# Designing a minibinder against Paenibacillus shikimate kinase

The target is shikimate kinase from Paenibacillus: MLTEKKHDLCHHIILIGFMGTGKSTVGQRLAEYLQAPFIDLDHEVVHRDGRTIPELFEQEGEGYFRDLESKTLMSCLQSDVPCIMSTGGGAVLRSENCEVMIQKGFVVQLTAELETIVARVAGDSNRPLLQGNASERVQQLMDARAGRYGFAHCQIATDQCDVERIINSILEAYDAYCCATKAAE

The starting binder is: SKKSLKEQLKALLEYVKEHPKKFDEEQAELLQVAVENIDKFSEKELKNIKKFFSDYFKVYEKYKKKKQ

Predicted complex (target, then binder):
């Protein structure tokens, strides 16, 4: 049904959210389904500069990396060929990045609980890995950044790890977005 | 090295906490969560966590050599 039908991609689809929420995995699978280009913004920065992100931070500092990130983001989104893009968790820290994302595409926040994120980093463990109070600092960071993601057109939880359900939810929200945009023409 | 994976991850966290401006905030906090729960991970899971932070270990190993 939805998996057999191609959508006409008229706008970029941009995935934002905290690290480990599945942005790259979901983005790649969505791009395969839509037969659209996929761009991982962090990988694109690394490709253009030649250094890893930790090397960039250590050698040049965060500001330099954020400049590259912004320039790369804007360059990719200026294309007339719509793409699926995954972003690093910090791409939303600059308001100018958020503005160009909304201007050029449909922005989707992916979310996950901290336990899910840790399980993914540990190699997709299927068992509980955290004690109840161990992660208050990370939860505070996730909560503080939640307000920065609020500009997104929609929010989709990935904790259940059913990529096809996540893709279908994105496509439903995208179709509604496209209908609203078309009506305003 | 002769140090266990747990000892290596704890040492990395100590370095990251001493140099907070050199590391992405999200990844630094995730490393701290992993170390806080270090005894819950199998050896295979610890290897995966180390691989996830491998670029950070490269920066840390450079620092250790310069300090010697």

Every complex here is a computer model, and every outcome is predicted rather than measured.

## Helix 3 and its neighbours

The first design mutates binder lysine 22 to tyrosine and glutamate 45 to glutamine. Lys22 touches target Glu58, while Glu45 touches target Ala122, hydrogen-bonds to Ser125 and pairs with Arg127. The result is superior by the score and becomes the current lead, on which further mutations are made. Tyr22 stays against Glu58, and Gln45 trades its polar partners for a hydrogen bond to target Asp124. A neutral amide plausibly suits that acidic neighbour, though either mutation could be responsible.

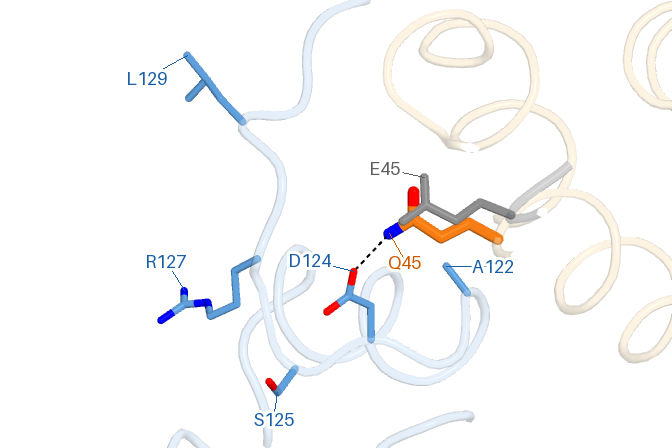
Glutamate 45 to glutamine, with the old side chain gray, the new one orange, and target residues, including Asp124 and Arg127, blue. Here and below, any dashes link polar atoms that lie close in one sampled model; the text counts only contacts that most of the models share.

Next come aspartate 24 to alanine and aspartate 55 to isoleucine. Binder Asp24 forms a salt bridge with target Arg66, and Asp55 rests on target Thr52 and Pro54. The pair is predicted to diminish binding sharply. Ala24 only grazes target Phe57, Ile55 keeps just Pro54, and binder Glu26 loses its hydrogen bond to the target's Met19 backbone. The lost polar interactions are a likely cause.

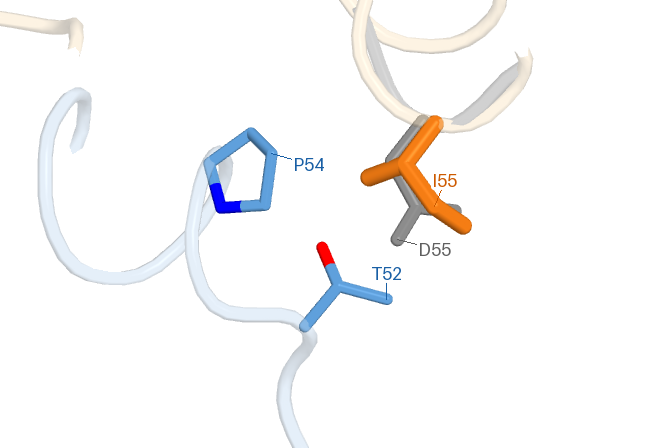
Aspartate 55 to isoleucine, beside target Thr52 and Pro54.

Another design combines leucine 30 to valine with tyrosine 56 to glutamate. Leu30, on binder helix 2, lies against target Met19 and Ile117; Tyr56, on helix 3, meets target Pro54. By the score, it is far inferior. Glu56 still meets Pro54, while Val30 exchanges Ile117 for target Phe18. With no added bulk nearby, the shorter valine may leave this hydrophobic patch underfilled.

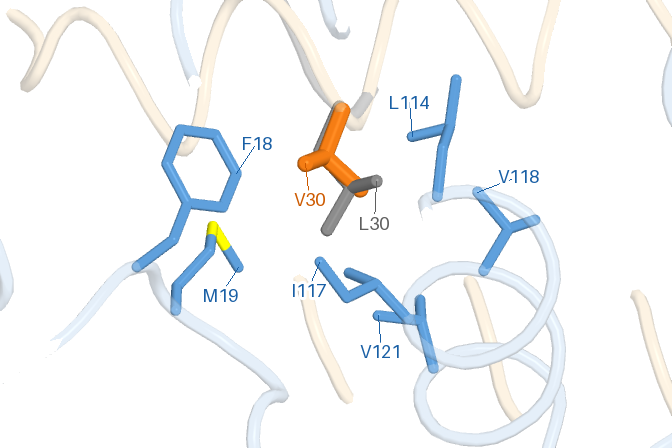
Leucine 30 to valine, among target Phe18, Met19 and Ile117.

Tyrosine 56 to glutamate is then paired with valine 59 to leucine. Both old residues touch target Pro54, and Val59 also touches target Glu55. This is predicted to boost binding, and both mutations are kept. Both new residues retain Pro54, and Leu59 reaches target Glu58 instead of Glu55. Leucine's extra reach may improve packing, and Glu56 is evidently acceptable in this company.

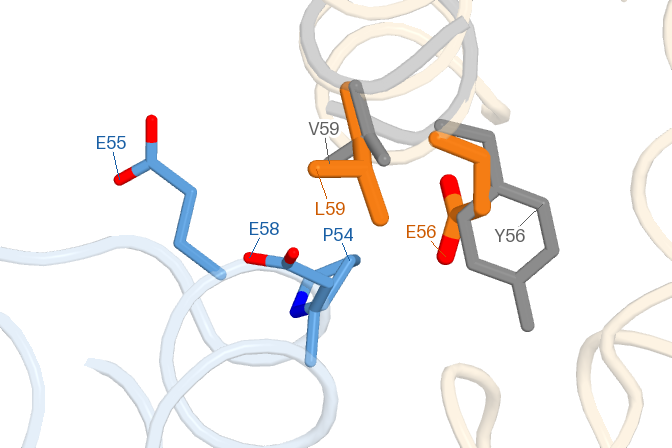
Valine 59 to leucine and tyrosine 56 to glutamate, with target Pro54, Glu55 and Glu58.

The next mutations are glutamine 45 to arginine and phenylalanine 52 to serine. Gln45 contacts target Ala122 and Asp124, and Phe52 spans target Met19 and Val121. Predicted binding diminishes greatly. Arg45 keeps only Ala122, and Ser52 hydrogen-bonds to the Val121 backbone, probably a poor exchange for a ring covering nonpolar surface.

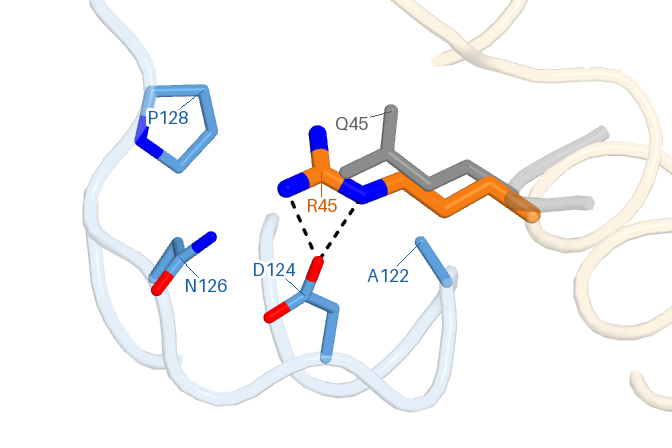
Glutamine 45 to arginine, near target Ala122 and Asp124.

## Helix 2 and the target's loop region

This design takes glutamate 25 to phenylalanine and glutamate 36 to isoleucine. Binder Glu25 touches target Leu141 and pairs with Arg145; Glu36 hydrogen-bonds to the target backbone at Asn133 and Ala134. It is far inferior to the current lead by the score. Phe25 moves to target Gly90, Leu93 and Arg148, and Ile36 to target Arg137 and Val138. Neither side chain can replace the polar bonds, which likely explains the drop.

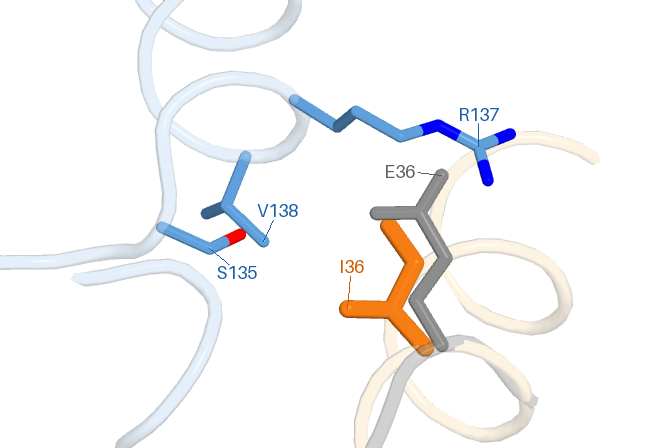
Glutamate 36 to isoleucine near target Arg137 and Val138, with the old binder laid onto the new pose.

Glutamate 36 to tyrosine comes with isoleucine 49 to leucine. Glu36 holds that same stretch of backbone, and Ile49 sits on target Val121 and Ala122. These mutations are predicted to diminish binding. Leu49 keeps both partners, whereas Tyr36 lies along target Gln131, Gly132 and Ala134 without the hydrogen bonds, again suggesting that those bonds matter.

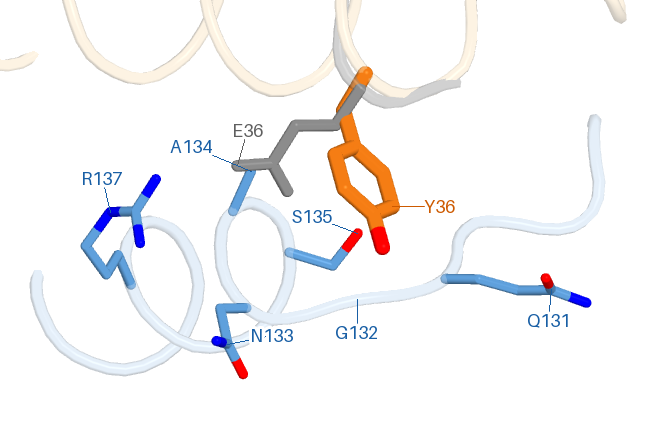
Glutamate 36 to tyrosine, alongside target Gln131 through Ser135.

Now take glutamine 45 to methionine and asparagine 48 to valine. Both old residues touch target Ala122; Asn48 hydrogen-bonds to its backbone, and Gln45 to target Asp124. The design is far inferior by the score. The binder cannot be placed reliably, so there are no trustworthy contacts to explain why.

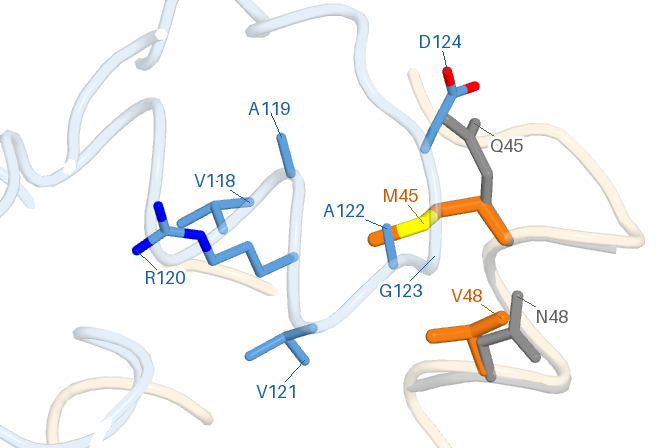
Glutamine 45 to methionine and asparagine 48 to valine, laid onto the earlier design's pose near target Ala122 and Asp124.

The following design has glutamate 26 to valine and asparagine 37 to tryptophan. Glu26 touches target Phe18, bonds to the Met19 backbone and pairs with Arg145. Asn37 touches target Leu130 and bonds to the Gln131 backbone. Binding is predicted to diminish steeply. The binder shifts, putting Val26 against target Phe18, Leu141 and Met142, and Trp37 against target Pro128 and Gln131. The original polar bonds probably help hold helix 2 in register.

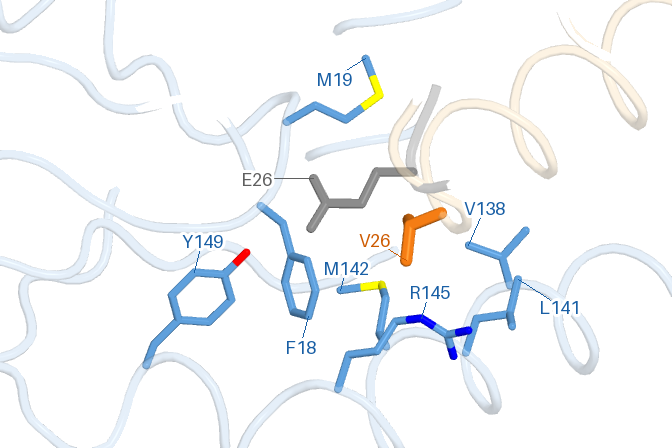
Glutamate 26 to valine, among target Phe18, Leu141, Met142 and Arg145.

Glutamate 25 to arginine is tried with leucine 30 to threonine. Glu25 pairs with target Arg145, and Leu30 contacts target Met19 and Ile117. The score rates this far inferior. Arg25 keeps only target Leu141, and Thr30 only Met19. A positive charge near Arg145 and a small polar group in a greasy patch could each be costly.

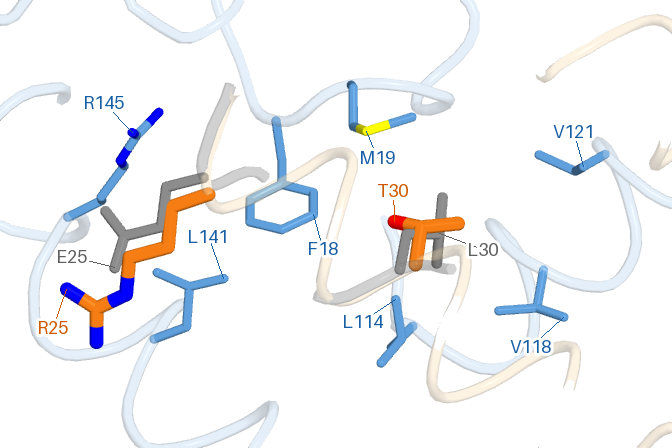
Leucine 30 to threonine and glutamate 25 to arginine, with target Met19, Leu141 and Arg145.

## Around target Met19, Ala122 and Pro54

Next are glutamine 27 to arginine and phenylalanine 53 to tyrosine. Gln27 touches target Met19, while Phe53 has no consistent target partner. The design is superior by the score, so both mutations join the current lead. Arg27 still touches Met19 and Tyr53 gains no partner, so the contacts leave this gain unexplained.

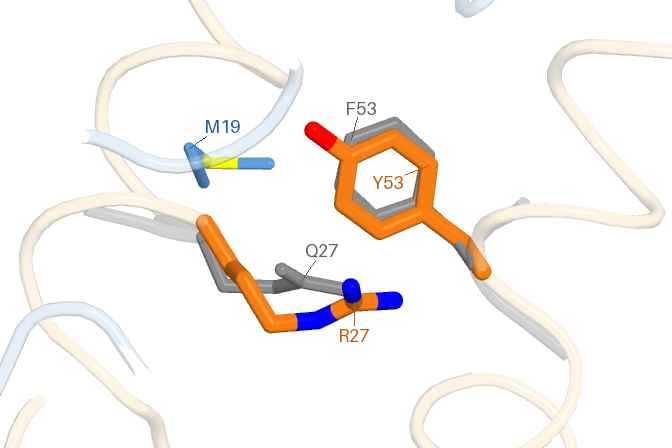
Glutamine 27 to arginine and phenylalanine 53 to tyrosine, with target Met19.

Glutamate 25 to histidine accompanies asparagine 48 to valine. The old side chains bond to target Arg145 and the target's Ala122 backbone, respectively. Together the mutations greatly diminish predicted binding. His25 touches target Leu141 and Val48 touches target Ala122 and Gly123, but both polar links are gone. Contact alone appears to be no substitute.

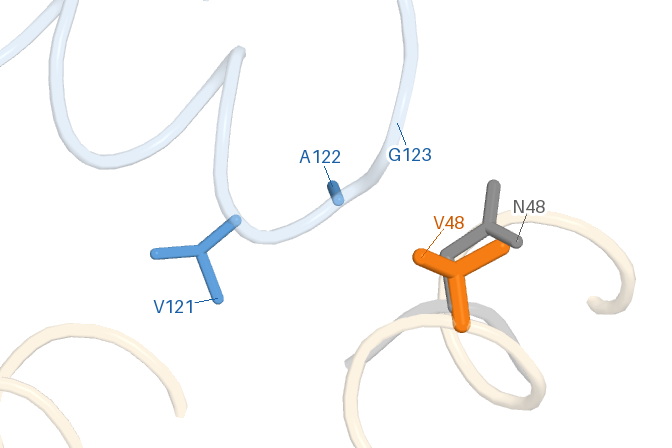
Asparagine 48 to valine, beside target Val121, Ala122 and Gly123.

Leucine 30 to valine returns, now with alanine 34 to isoleucine. Leu30 lies on target Met19 and Ile117, and Ala34 makes no lasting target contact. This combination is predicted to boost binding and is carried forward. Val30 keeps Met19, and Ile34 brushes target Val118 and Val121. Isoleucine may fill space that valine vacates, which would fit the earlier Val30 result, although the two designs also differ elsewhere.

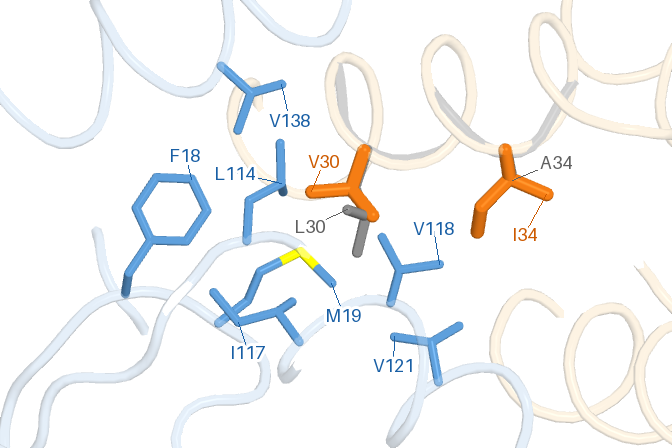
Leucine 30 to valine and alanine 34 to isoleucine, with target Met19, Val118 and Val121.

Then come phenylalanine 23 to leucine and asparagine 48 to arginine. Phe23 rests on target Pro54, and Asn48 bonds to the target's Ala122 backbone. The outcome is far inferior by the score. Leu23 loses steady contact, and Arg48 bonds instead to the target backbone at Ala119 and Arg120. Either the missing ring or the relocated bond could be responsible.

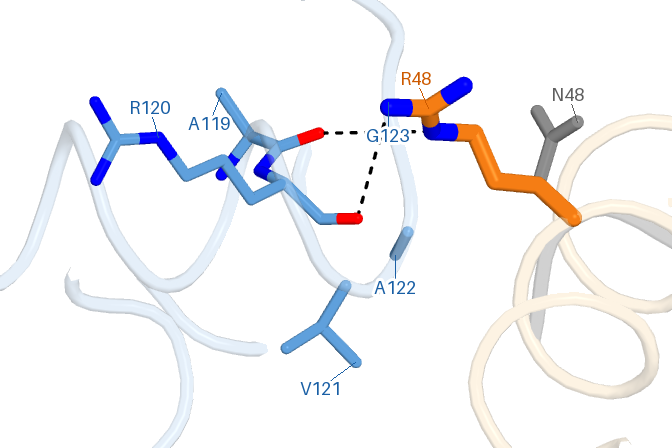
Asparagine 48 to arginine near target Ala119, Arg120 and Ala122, with the old binder laid onto the new pose.

Another design changes aspartate 55 to valine and glutamate 56 to valine. Both binder acids touch target Pro54, and Asp55 also meets target Thr52. Predicted binding is much diminished. Val55 keeps its partners, but Val56 loses Pro54, and binder Lys58 loses its salt bridge to target Glu55. Adjacent valines, which favor helices poorly, may also unsettle helix 3.

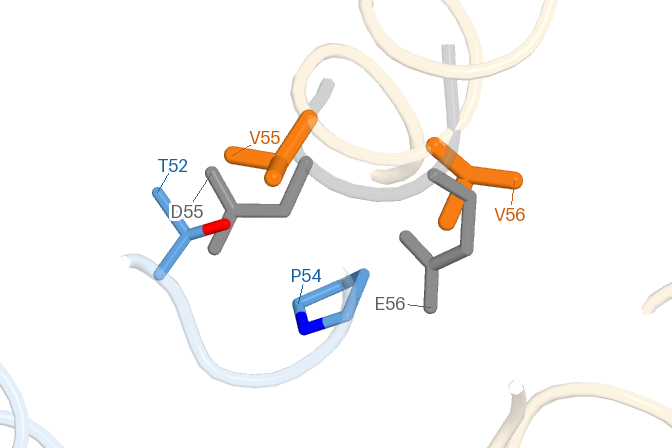
Aspartate 55 to valine and glutamate 56 to valine, by target Thr52 and Pro54.

Phenylalanine 52 to tyrosine is combined with glutamate 56 to phenylalanine. Phe52 covers target Met19 and Val121, and Glu56 touches target Pro54. The score is essentially unchanged, and the current lead stays. Both new rings keep the same partners, which may be why they are tolerated. Binder Gln45 loses its hydrogen bond to target Asp124, suggesting that bond is dispensable.

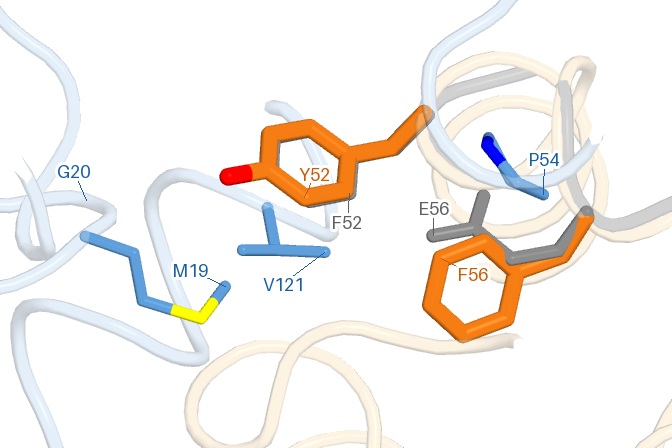
Phenylalanine 52 to tyrosine and glutamate 56 to phenylalanine, with target Met19, Pro54 and Val121.

Asparagine 37 to serine is paired with glutamine 45 to isoleucine. Asn37 touches target Leu130 and bonds to the Gln131 backbone; Gln45 contacts target Ala122 and Asp124. This design is inferior by the score. Ser37 only skims Leu130, Ile45 keeps its neighbours without hydrogen bonding, and binder Phe41 loses target Val118 and Ala122. Serine is probably too short to reach the target backbone.

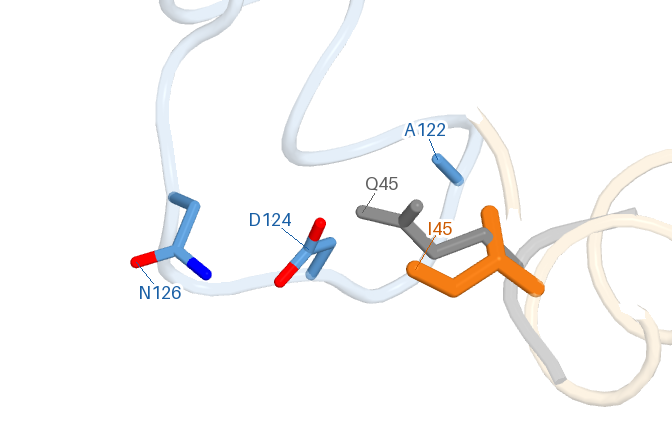
Glutamine 45 to isoleucine, near target Ala122, Asp124 and Asn126.

## The whole interface

The best design carries Tyr22, Arg27, Val30, Ile34, Gln45, Tyr53, Glu56 and Leu59. It is far superior to the start by the score, and its interface is confidently predicted.

Its sequence is: SKKSLKEQLKALLEYVKEHPKYFDEERAEVLQVIVENIDKFSEKQLKNIKKFYSDEFKLYEKYKKKKQ

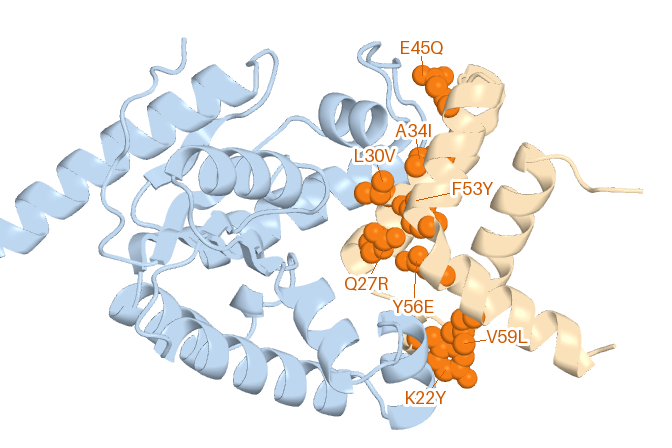
The final complex, with the target pale blue, the binder pale orange, and side chains that differ from the start as orange spheres.

The predictions favor a hydrophobic centre surrounded by well-placed polar groups. Over target Met19, Val118 and Val121, that means an aromatic ring at binder position 52 and aliphatic side chains at 30, 34 and 49, with Val30 accompanied by Ile34. Around it, they favor binder Glu25 and Glu26 facing target Arg145, and binder Glu36, Asn37 and Asn48 bonding to target backbone. Glutamine is the preferred residue among those tried at 45. Near target Pro54, they favor binder Phe23, Asp55 and Leu59, while position 56 accepts glutamate or an aromatic ring.

The predictions disfavor replacing those polar residues or binder Asp24 with hydrophobic ones, putting a positive charge at 25, placing small polar residues at 30 or 52, and using adjacent valines at 55 and 56. Because the mutations come in pairs, each single-position preference remains an inference.